The target is a DUF2325 domain-containing protein from Myxococcota.

Target sequence: MRITWIGGLDRNQAQLERMALQAGHHLEFHTGNTGGRGAAELRAAIERADLVIVLTDVNSHGGVLLAKKLCQKLGRAAFMARRCGASRFQQLLDALAQRESRYLATG

Starting nanobody, numbered sequentially along the chain: EVQLVESGGGVVQPGRSLRLSCAASGFPLSNYIMHWVRQAPGKGLEWIGNIYGYGRTNYNPSLKSLVTISRDDSTNTLYLQMNSLRAEDTAIYYCARVDSLFRREPSAYWGKGTLVTVSS

Folding the sequences together gives this model.
């Protein structure tokens, strides 16, 4: 799946990207800044996404609101998260994998 | 083009072991969660387990002591080791990769399956 991650700091991006890739996902980042080309880039990233993760604690207020609005408009699943580092992201990946197992068994 | 081809099924005696293979093409196994699933005659699909790209495995609790999932990245081949086979393990065995769960209709890539028959 393609996952768009909105907000946060960039120091852990490589680790998060590797974690997603090894779970069969492509992770794309956006800072949440809507100034300049930021709003247009955010819309494009959400349009490409199968799932959107929105950080609510390390994000611009405008970025959170725009992301929520765009996900609703475009019919994209949005996951709102706080304090989401590598450990919590692994928990999300595990939950996604469990959803895969349930889908395959009910098919 | 994504393709999955299972092999290694056949007739085996109860109590024996069997290793199934899933040859993957069109993508590297090390980048995806891969699943094993089976369907016994007249029953629904049963999830066996998965393996992450980095090698972590998870199993159906009812099968955990009987099965092991592994992978050879150099041949891009997924394995299912089954031990102490019983008649109830008779099924068609599939490998699968989930494609999408969220945007529209969920989808997965499935192999054709390989039949395992446990019989005296």
């Amino acid at each position: 799946m393609r996952i768009t991650w909105i907000g946060g700091l960039d120091r852990n991006q490589a680790q998060l990207e590797r974690m997603a890739l090894q779970a069969g996902h492509h992770l794309e980042f956006h800072t949440g800044n809507t100034g300049g080309r930021g709003a247009a880039e955010l819309r494009a990233a959400i349009e490409r996404a199968d799932l959107v993760i929105v950080l609510t604690d390390v994000n611009s207020h405008g970025g959170v609101l725009l992301a929520k609005k765009l996900c609703q408009k475009l019919g994209r699943a949005a996951f709102m998260a706080r304090r989401c580092g590598a450990s919590r992201f692994q928990q999300l990946l595990d939950a996604l994998a469990q959803r895969e197992s349930r889908y395959l068994a009910t098919g | 083009e994504v393709q999955l081809v299972e092999s290694g099924g056949g007739v085996v005696q109860p109590g024996r072991s069997l290793r199934l293979s899933c040859a993957a093409s069109g993508f590297p196994l090390s980048n995806y969660i891969m699943h094993w699933v089976r369907q016994a005659p007249g029953k629904g699909l049963e999830w066996i387990g998965n393996i992450y790209g980095y090698g972590r495995t998870n199993y159906n609790p009812s099968l955990k002591s009987l099965v092991t999932i592994s992978r050879d990245d150099s041949t891009n081949t997924l394995y299912l080791q089954m031990n102490s086979l019983r008649a109830e393990d008779t099924a068609i065995y599939y490998c699968a990769r989930v494609d999408s769960l969220f945007r529209r209709e969920p989808s997965a890539y499935w192999g054709k399956g390989t039949l395992v028959t446990v019989s005296s």

All structures and outcomes here come from computation, so "better" and "worse" describe predictions rather than measured binding.

What does Y52N, in CDR2, do to the starting nanobody?

Prediction: Computed binding goes down. The binder's Tyr52 rests against target Ala23 and hydrogen-bonds to target Asp94, whereas the variant cannot be placed reliably. Asparagine may be too short to do both jobs.

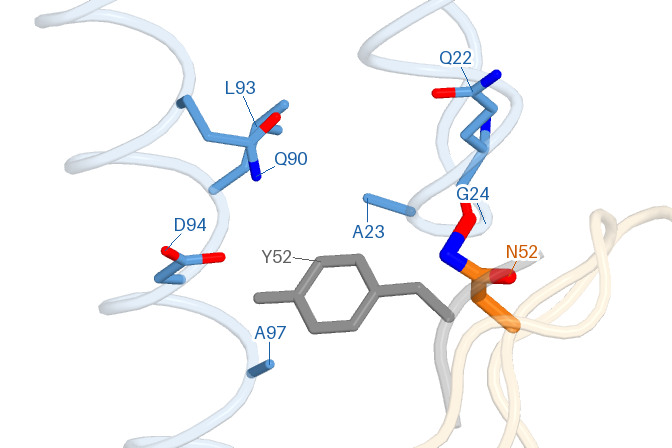
Y52N near target Ala23 and Asp94, with the old side chain in gray, the new one in orange and target residues in blue. Each close-up shows one of several predicted models, with close polar atoms joined by dashes; the discussion ignores those that don't recur across predictions.

How does Y52G fare at the same position?

Prediction: It ranks worse, so the starting nanobody remains the parent sequence. Glycine only grazes target Gln22, and the contacts with target Ala23 and Asp94 disappear, suggesting that the tyrosine side chain helps hold CDR2 in place.

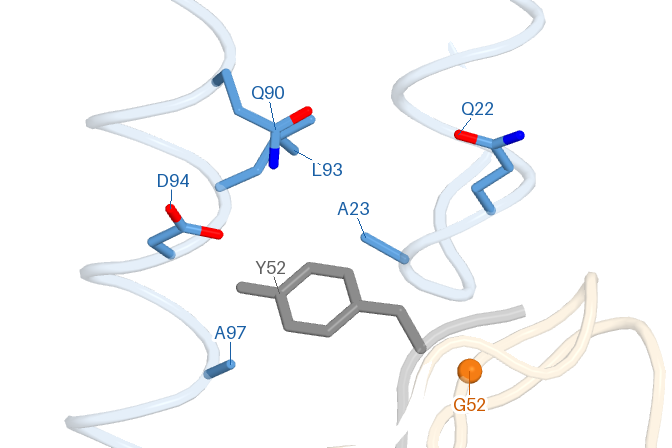
Y52G beside target Gln22, Ala23 and Asp94.

What follows from Y32G+I33Y+F102R?

Prediction: The predicted effect is negative, and the binding mode becomes uncertain. In the parent's CDR1, Tyr32 meets target Gly24 and Ile33 meets target Ala23 and Ala97. In CDR3, Phe102 lies among target Met1, Ala77, Leu96 and Arg99. Arginine plausibly suits that greasy, positively charged patch poorly, though no mutation is isolated.

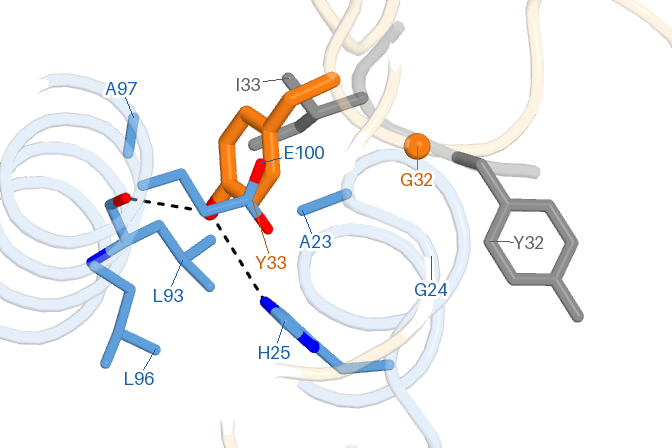
I33Y and Y32G with target Ala23, Gly24 and Ala97.

How does the CDR3 variant D99L+P106W+A108V compare?

Prediction: It ranks far worse, with no dependable placement. The binder's Asp99 has no steady partner and its Ala108 only skims the target, but its Pro106 lies against target Tyr103 and makes a backbone hydrogen bond to it. Bulky tryptophan, or the mutations together, could distort this stretch.

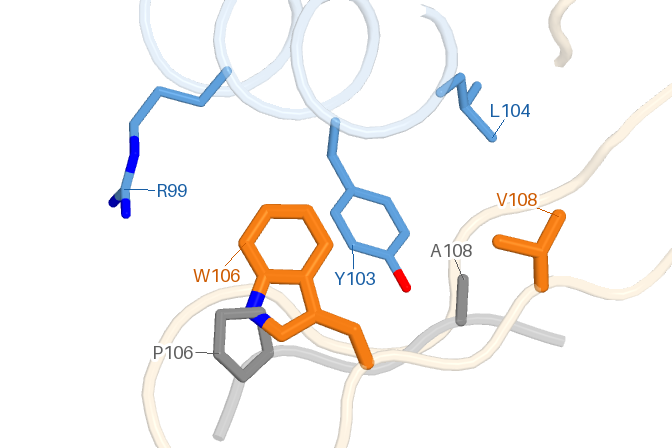
P106W and A108V near target Tyr103 and Leu104.

What about A96F+V98Y+S107M, also in CDR3?

Prediction: Computed binding goes down sharply, and the complex is poorly defined. The parent's Ala96 and Val98 both contact target Leu104, with Val98 also meeting target Glu100; its Ser107 brushes target Tyr103. There may be no room for aromatic rings around the target leucine.

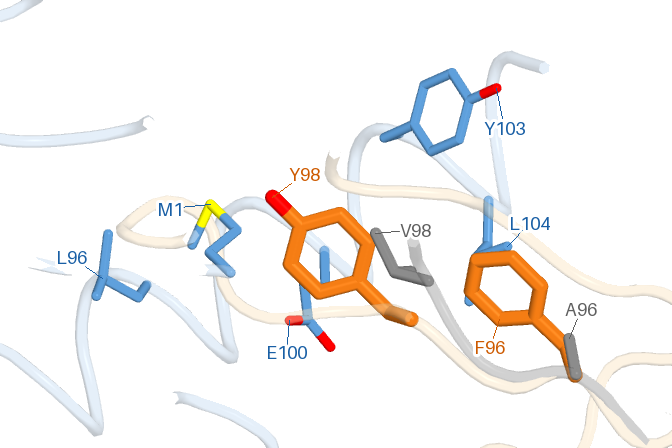
V98Y and A96F overlaid on the parent's pose, near target Glu100 and Leu104.

Where does Y54R+L101D+R103N rank?

Prediction: Far worse, without a trustworthy docking position. In the parent, Tyr54 touches target Gln22, Leu101 sits against target Arg99, Glu100 and Tyr103, and the binder's Arg103 forms a salt bridge with target Asp50. Removing that bridge and bringing an acid near target Glu100 are both plausible costs.

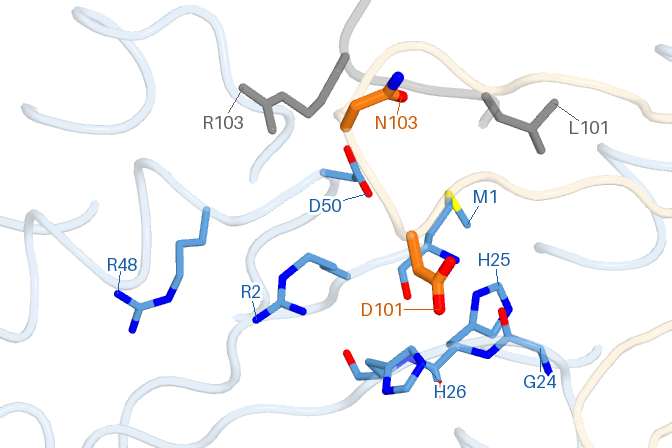
R103N and L101D overlaid on the parent's pose, with target Met1 and Asp50.

What is the effect of Y32F+Y54N?

Prediction: The variant is predicted to bind better and becomes the parent sequence. In CDR1, Phe32 still meets target Gly24 without the hydroxyl; in CDR2, Asn54 still meets target Gln22. A small amide may suit the polar glutamine, but the unchanged contacts do not explain the gain.

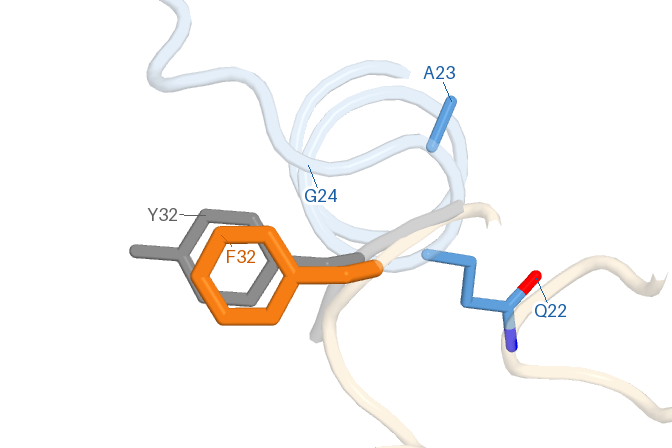
Y32F beside target Gln22, Ala23 and Gly24.

How does P28T+F32Y+N54Y compare with this new parent?

Prediction: It ranks worse. The restored tyrosines keep the contacts with target Gly24 and Gln22, and binder position 28 has no steady partner either way. Elsewhere, the binder's Arg103 stops resting on target Arg76. The result fits a reversal of the previous gain, although P28T may contribute.

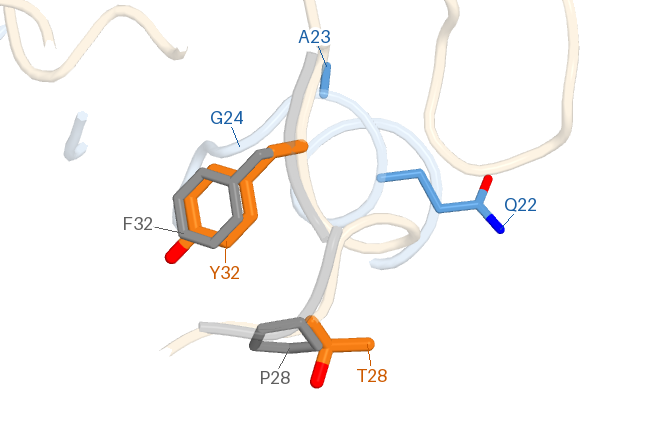
F32Y and P28T with target Gln22, Ala23 and Gly24.

What does R104P do in CDR3?

Prediction: Computed binding goes up, and the mutation is carried forward. Neither residue makes steady contact with the target, but the neighbors adjust: the binder's Leu101 trades target Tyr103 for Met1 and Leu96, and its Phe102 gains target Leu51. Proline restricts the backbone and may favor a loop shape that seats these hydrophobic side chains more fully.

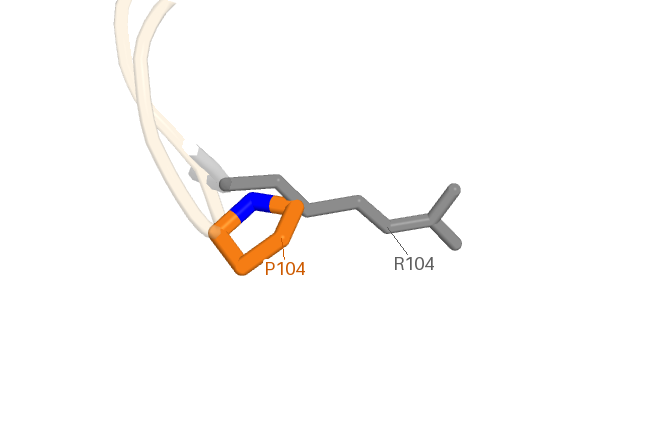
R104P, with no target residue close enough to draw.

What happens with F32T+I33M+D99Y?

Prediction: The predicted effect is positive, and all three mutations enter the parent sequence. Thr32 only skims target residues 21 to 24, where phenylalanine rested on Gly24. The binder's Met33 retains target Ala23 and Ala97, and its Tyr99, like the aspartate, grazes target Met1. Its Tyr52 gains target Gln22, while backbone hydrogen bonds from binder Asn31 to target Gly24 and binder Ser107 to target Tyr103 vanish. These mixed changes leave the cause unclear.

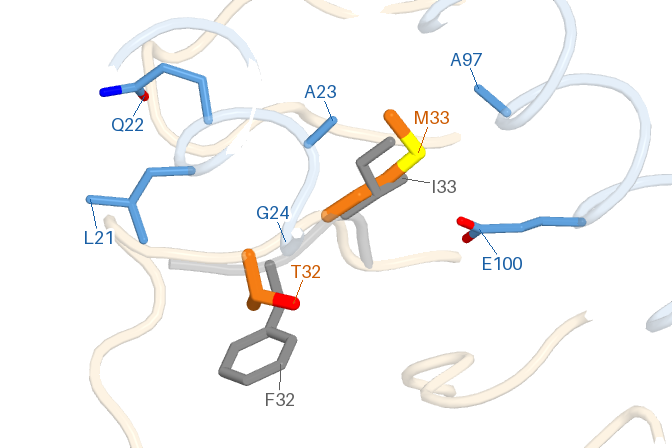
I33M and F32T near target Ala23, Gly24 and Ala97.

How does Y52R affect this parent?

Prediction: It is predicted to bind far worse, with no reliable orientation. Arginine could in principle pair with target Asp94, but it apparently cannot replace a ring that lies against target Gln22 and Ala23 while offering a hydrogen bond.

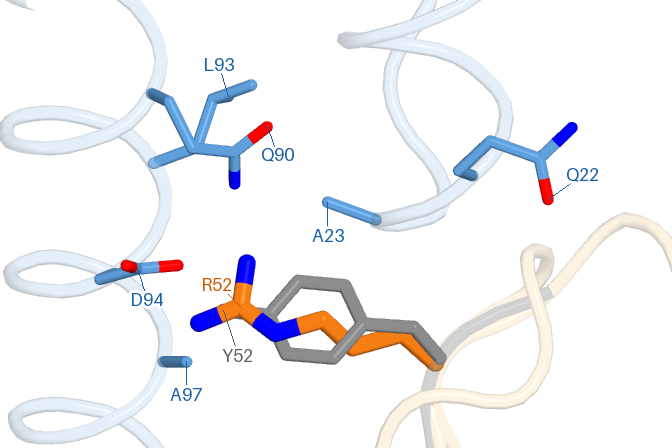
Y52R overlaid on the parent's pose, near target Gln22, Ala23 and Asp94.

What comes of V98L+F102Y?

Prediction: Computed binding goes down steeply, leaving the placement uncertain. The parent's Val98 fits against target Glu100, Tyr103 and Leu104, and its Phe102 nestles among target Met1, Leu51, Ala77, Leu96 and Arg99. An extra carbon could crowd the first site, or a hydroxyl could be costly to bury in the second.

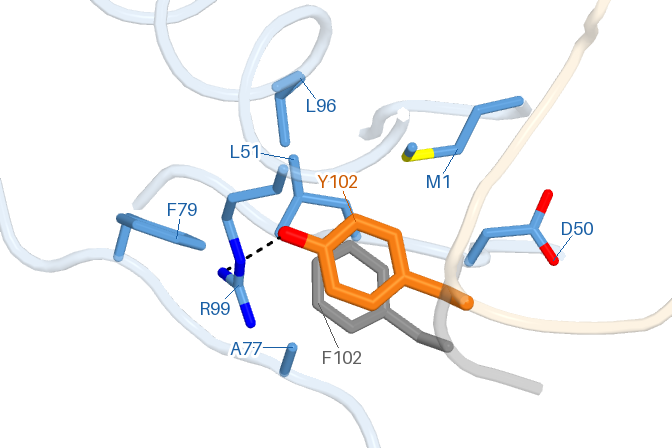
F102Y among target Met1, Leu51, Ala77 and Leu96.

How does N54R fare in CDR2?

Prediction: The predicted effect is strongly negative. The binder's Asn54 lies against target Gln22, whereas the variant finds no convincing fit. Arginine's length, or repulsion from nearby target Arg18, may be responsible.

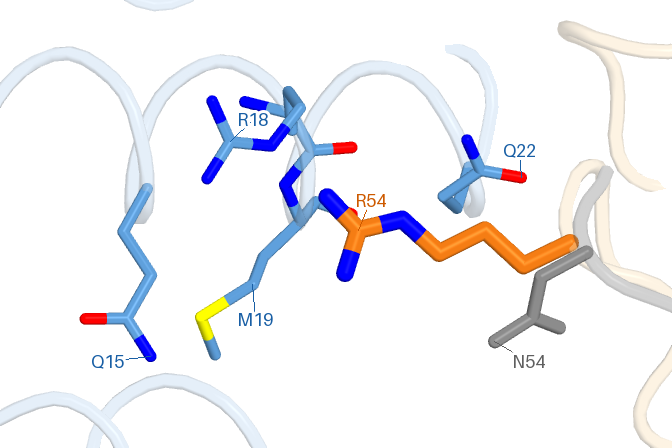
N54R overlaid on the parent's pose, near target Arg18 and Gln22.

What does N50S+Y52K+R103V do?

Prediction: The variant ranks far worse and has no clear binding mode. The parent's Asn50 only brushes target Ala97, so the likelier costs are losing the tyrosine that bonds to target Asp94 and the arginine that pairs with target Asp50.

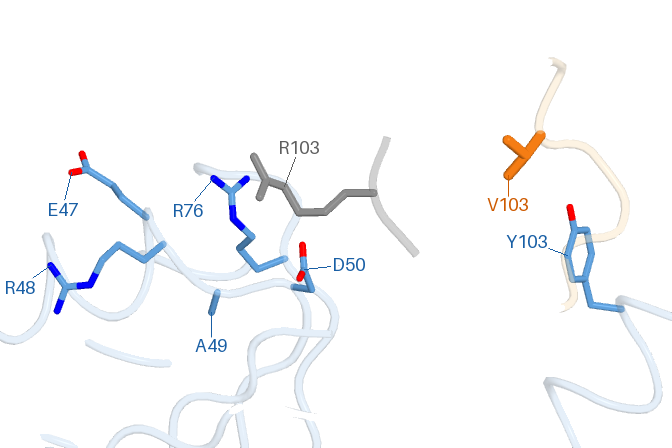
R103V overlaid on the parent's pose, near target Asp50 and Arg76.

And L101R+R103Q, within CDR3?

Prediction: It is predicted to bind far worse and cannot be positioned with confidence. The parent's Leu101 contacts target Met1, Leu96, Arg99 and Glu100, so arginine would bring charge into a partly hydrophobic site. Neutral glutamine also cannot keep the salt bridge to target Asp50. Either change could matter.

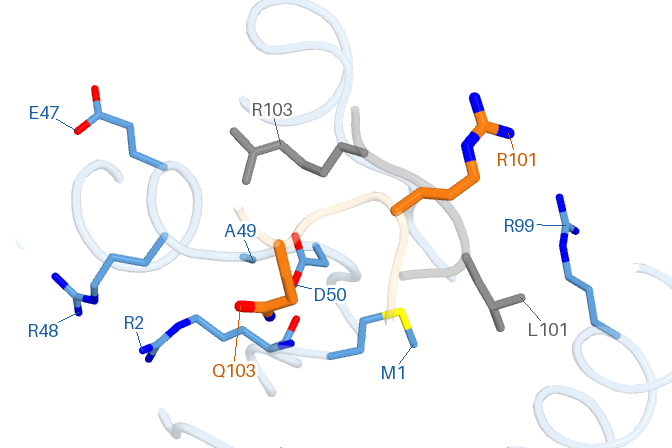
L101R and R103Q overlaid on the parent's pose, with target Met1, Asp50 and Arg99.

What is the outcome of N54Y+P106N?

Prediction: Computed binding goes down markedly, even though Tyr54 adds a hydrogen bond to the existing contact with target Gln22. The binder's Asn106 scarcely reaches target Tyr103, losing proline's packing and backbone hydrogen bond. Binder Met33, Tyr52 and Leu101 lose target Ala23, Gln22 and Leu96, respectively. New contacts from binder Leu101 to target Tyr103 and binder Arg103 to the backbone of target Ala49 apparently do not compensate.

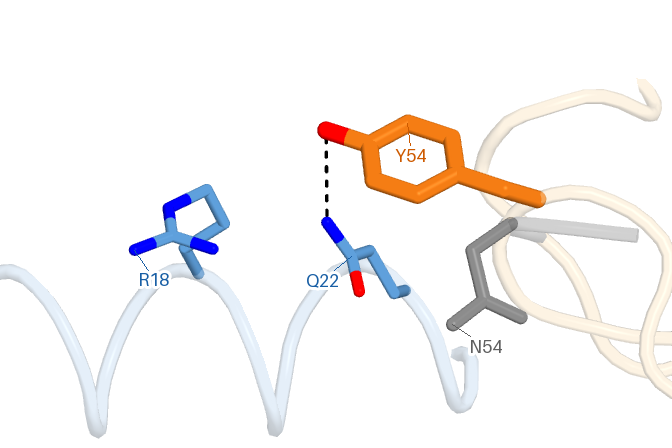
N54Y beside target Arg18 and Gln22.

How does R56G+V98I+L101V compare?

Prediction: It ranks far worse, with an unresolved binding position. Glycine removes the CDR2 salt bridge to target Asp94, while the other mutations reshape the side chains facing target Leu96, Glu100 and Leu104. Lost charge pairing and altered fit cannot be separated here.

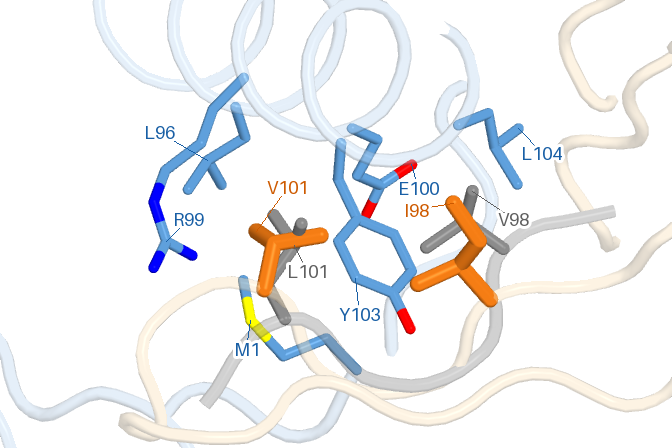
L101V and V98I near target Leu96, Glu100 and Leu104.

What results from M33I+Y52G+R103D?

Prediction: The predicted effect is large and negative, and no dependable complex emerges. Isoleucine previously met the same target alanines as methionine, making it the weakest suspect. Y52G already ranks worse alone, and R103D replaces attraction to target Asp50 with likely repulsion.

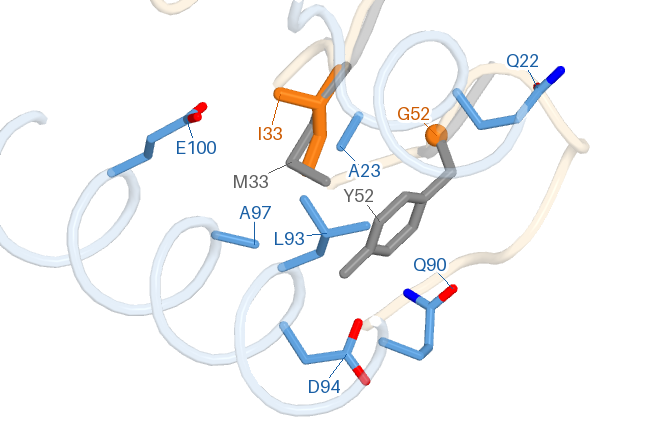
M33I and Y52G overlaid on the parent's pose, near target Ala23, Asp94 and Ala97.

The best design overall carries Y32T+I33M+Y54N+D99Y+R104P relative to the start. It is predicted to bind far better than the starting nanobody, with a confidently modelled interface.

Final sequence: EVQLVESGGGVVQPGRSLRLSCAASGFPLSNTMMHWVRQAPGKGLEWIGNIYGNGRTNYNPSLKSLVTISRDDSTNTLYLQMNSLRAEDTAIYYCARVYSLFRPEPSAYWGKGTLVTVSS

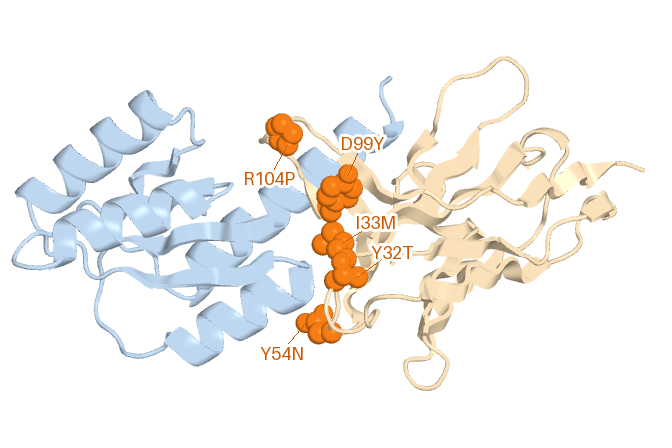
The final complex, with the target in pale blue, the binder in pale orange and side chains that differ from the start as orange spheres.

The predictions favor a binder whose CDR3 presents closely fitting hydrophobic side chains: Leu101 and Phe102 toward the patch around target Met1 and Leu96, small Ala96 and Val98 toward target Leu104, and Pro106 against target Tyr103. Proline at binder position 104 helps, probably by shaping the loop. The binder's His35, Val37, Leu45, Trp47 and Trp110 also meet the target helix spanning Glu100 to Ala105, though no variant tests them.

Around this core, the favored designs pair binder Arg103 with target Asp50, and binder Tyr52 and Arg56 with target Asp94. The best also places a compact Asn54 against target Gln22 and a nonpolar Met33 against target Ala23 and Ala97.

Single mutations argue against asparagine, glycine or arginine at binder position 52 and arginine at 54. With less certainty, because the mutations come in groups, the predictions also disfavor extra bulk at binder positions 96 and 98, charge or added polarity at 101 and 102, replacing Pro106, and giving up either salt bridge.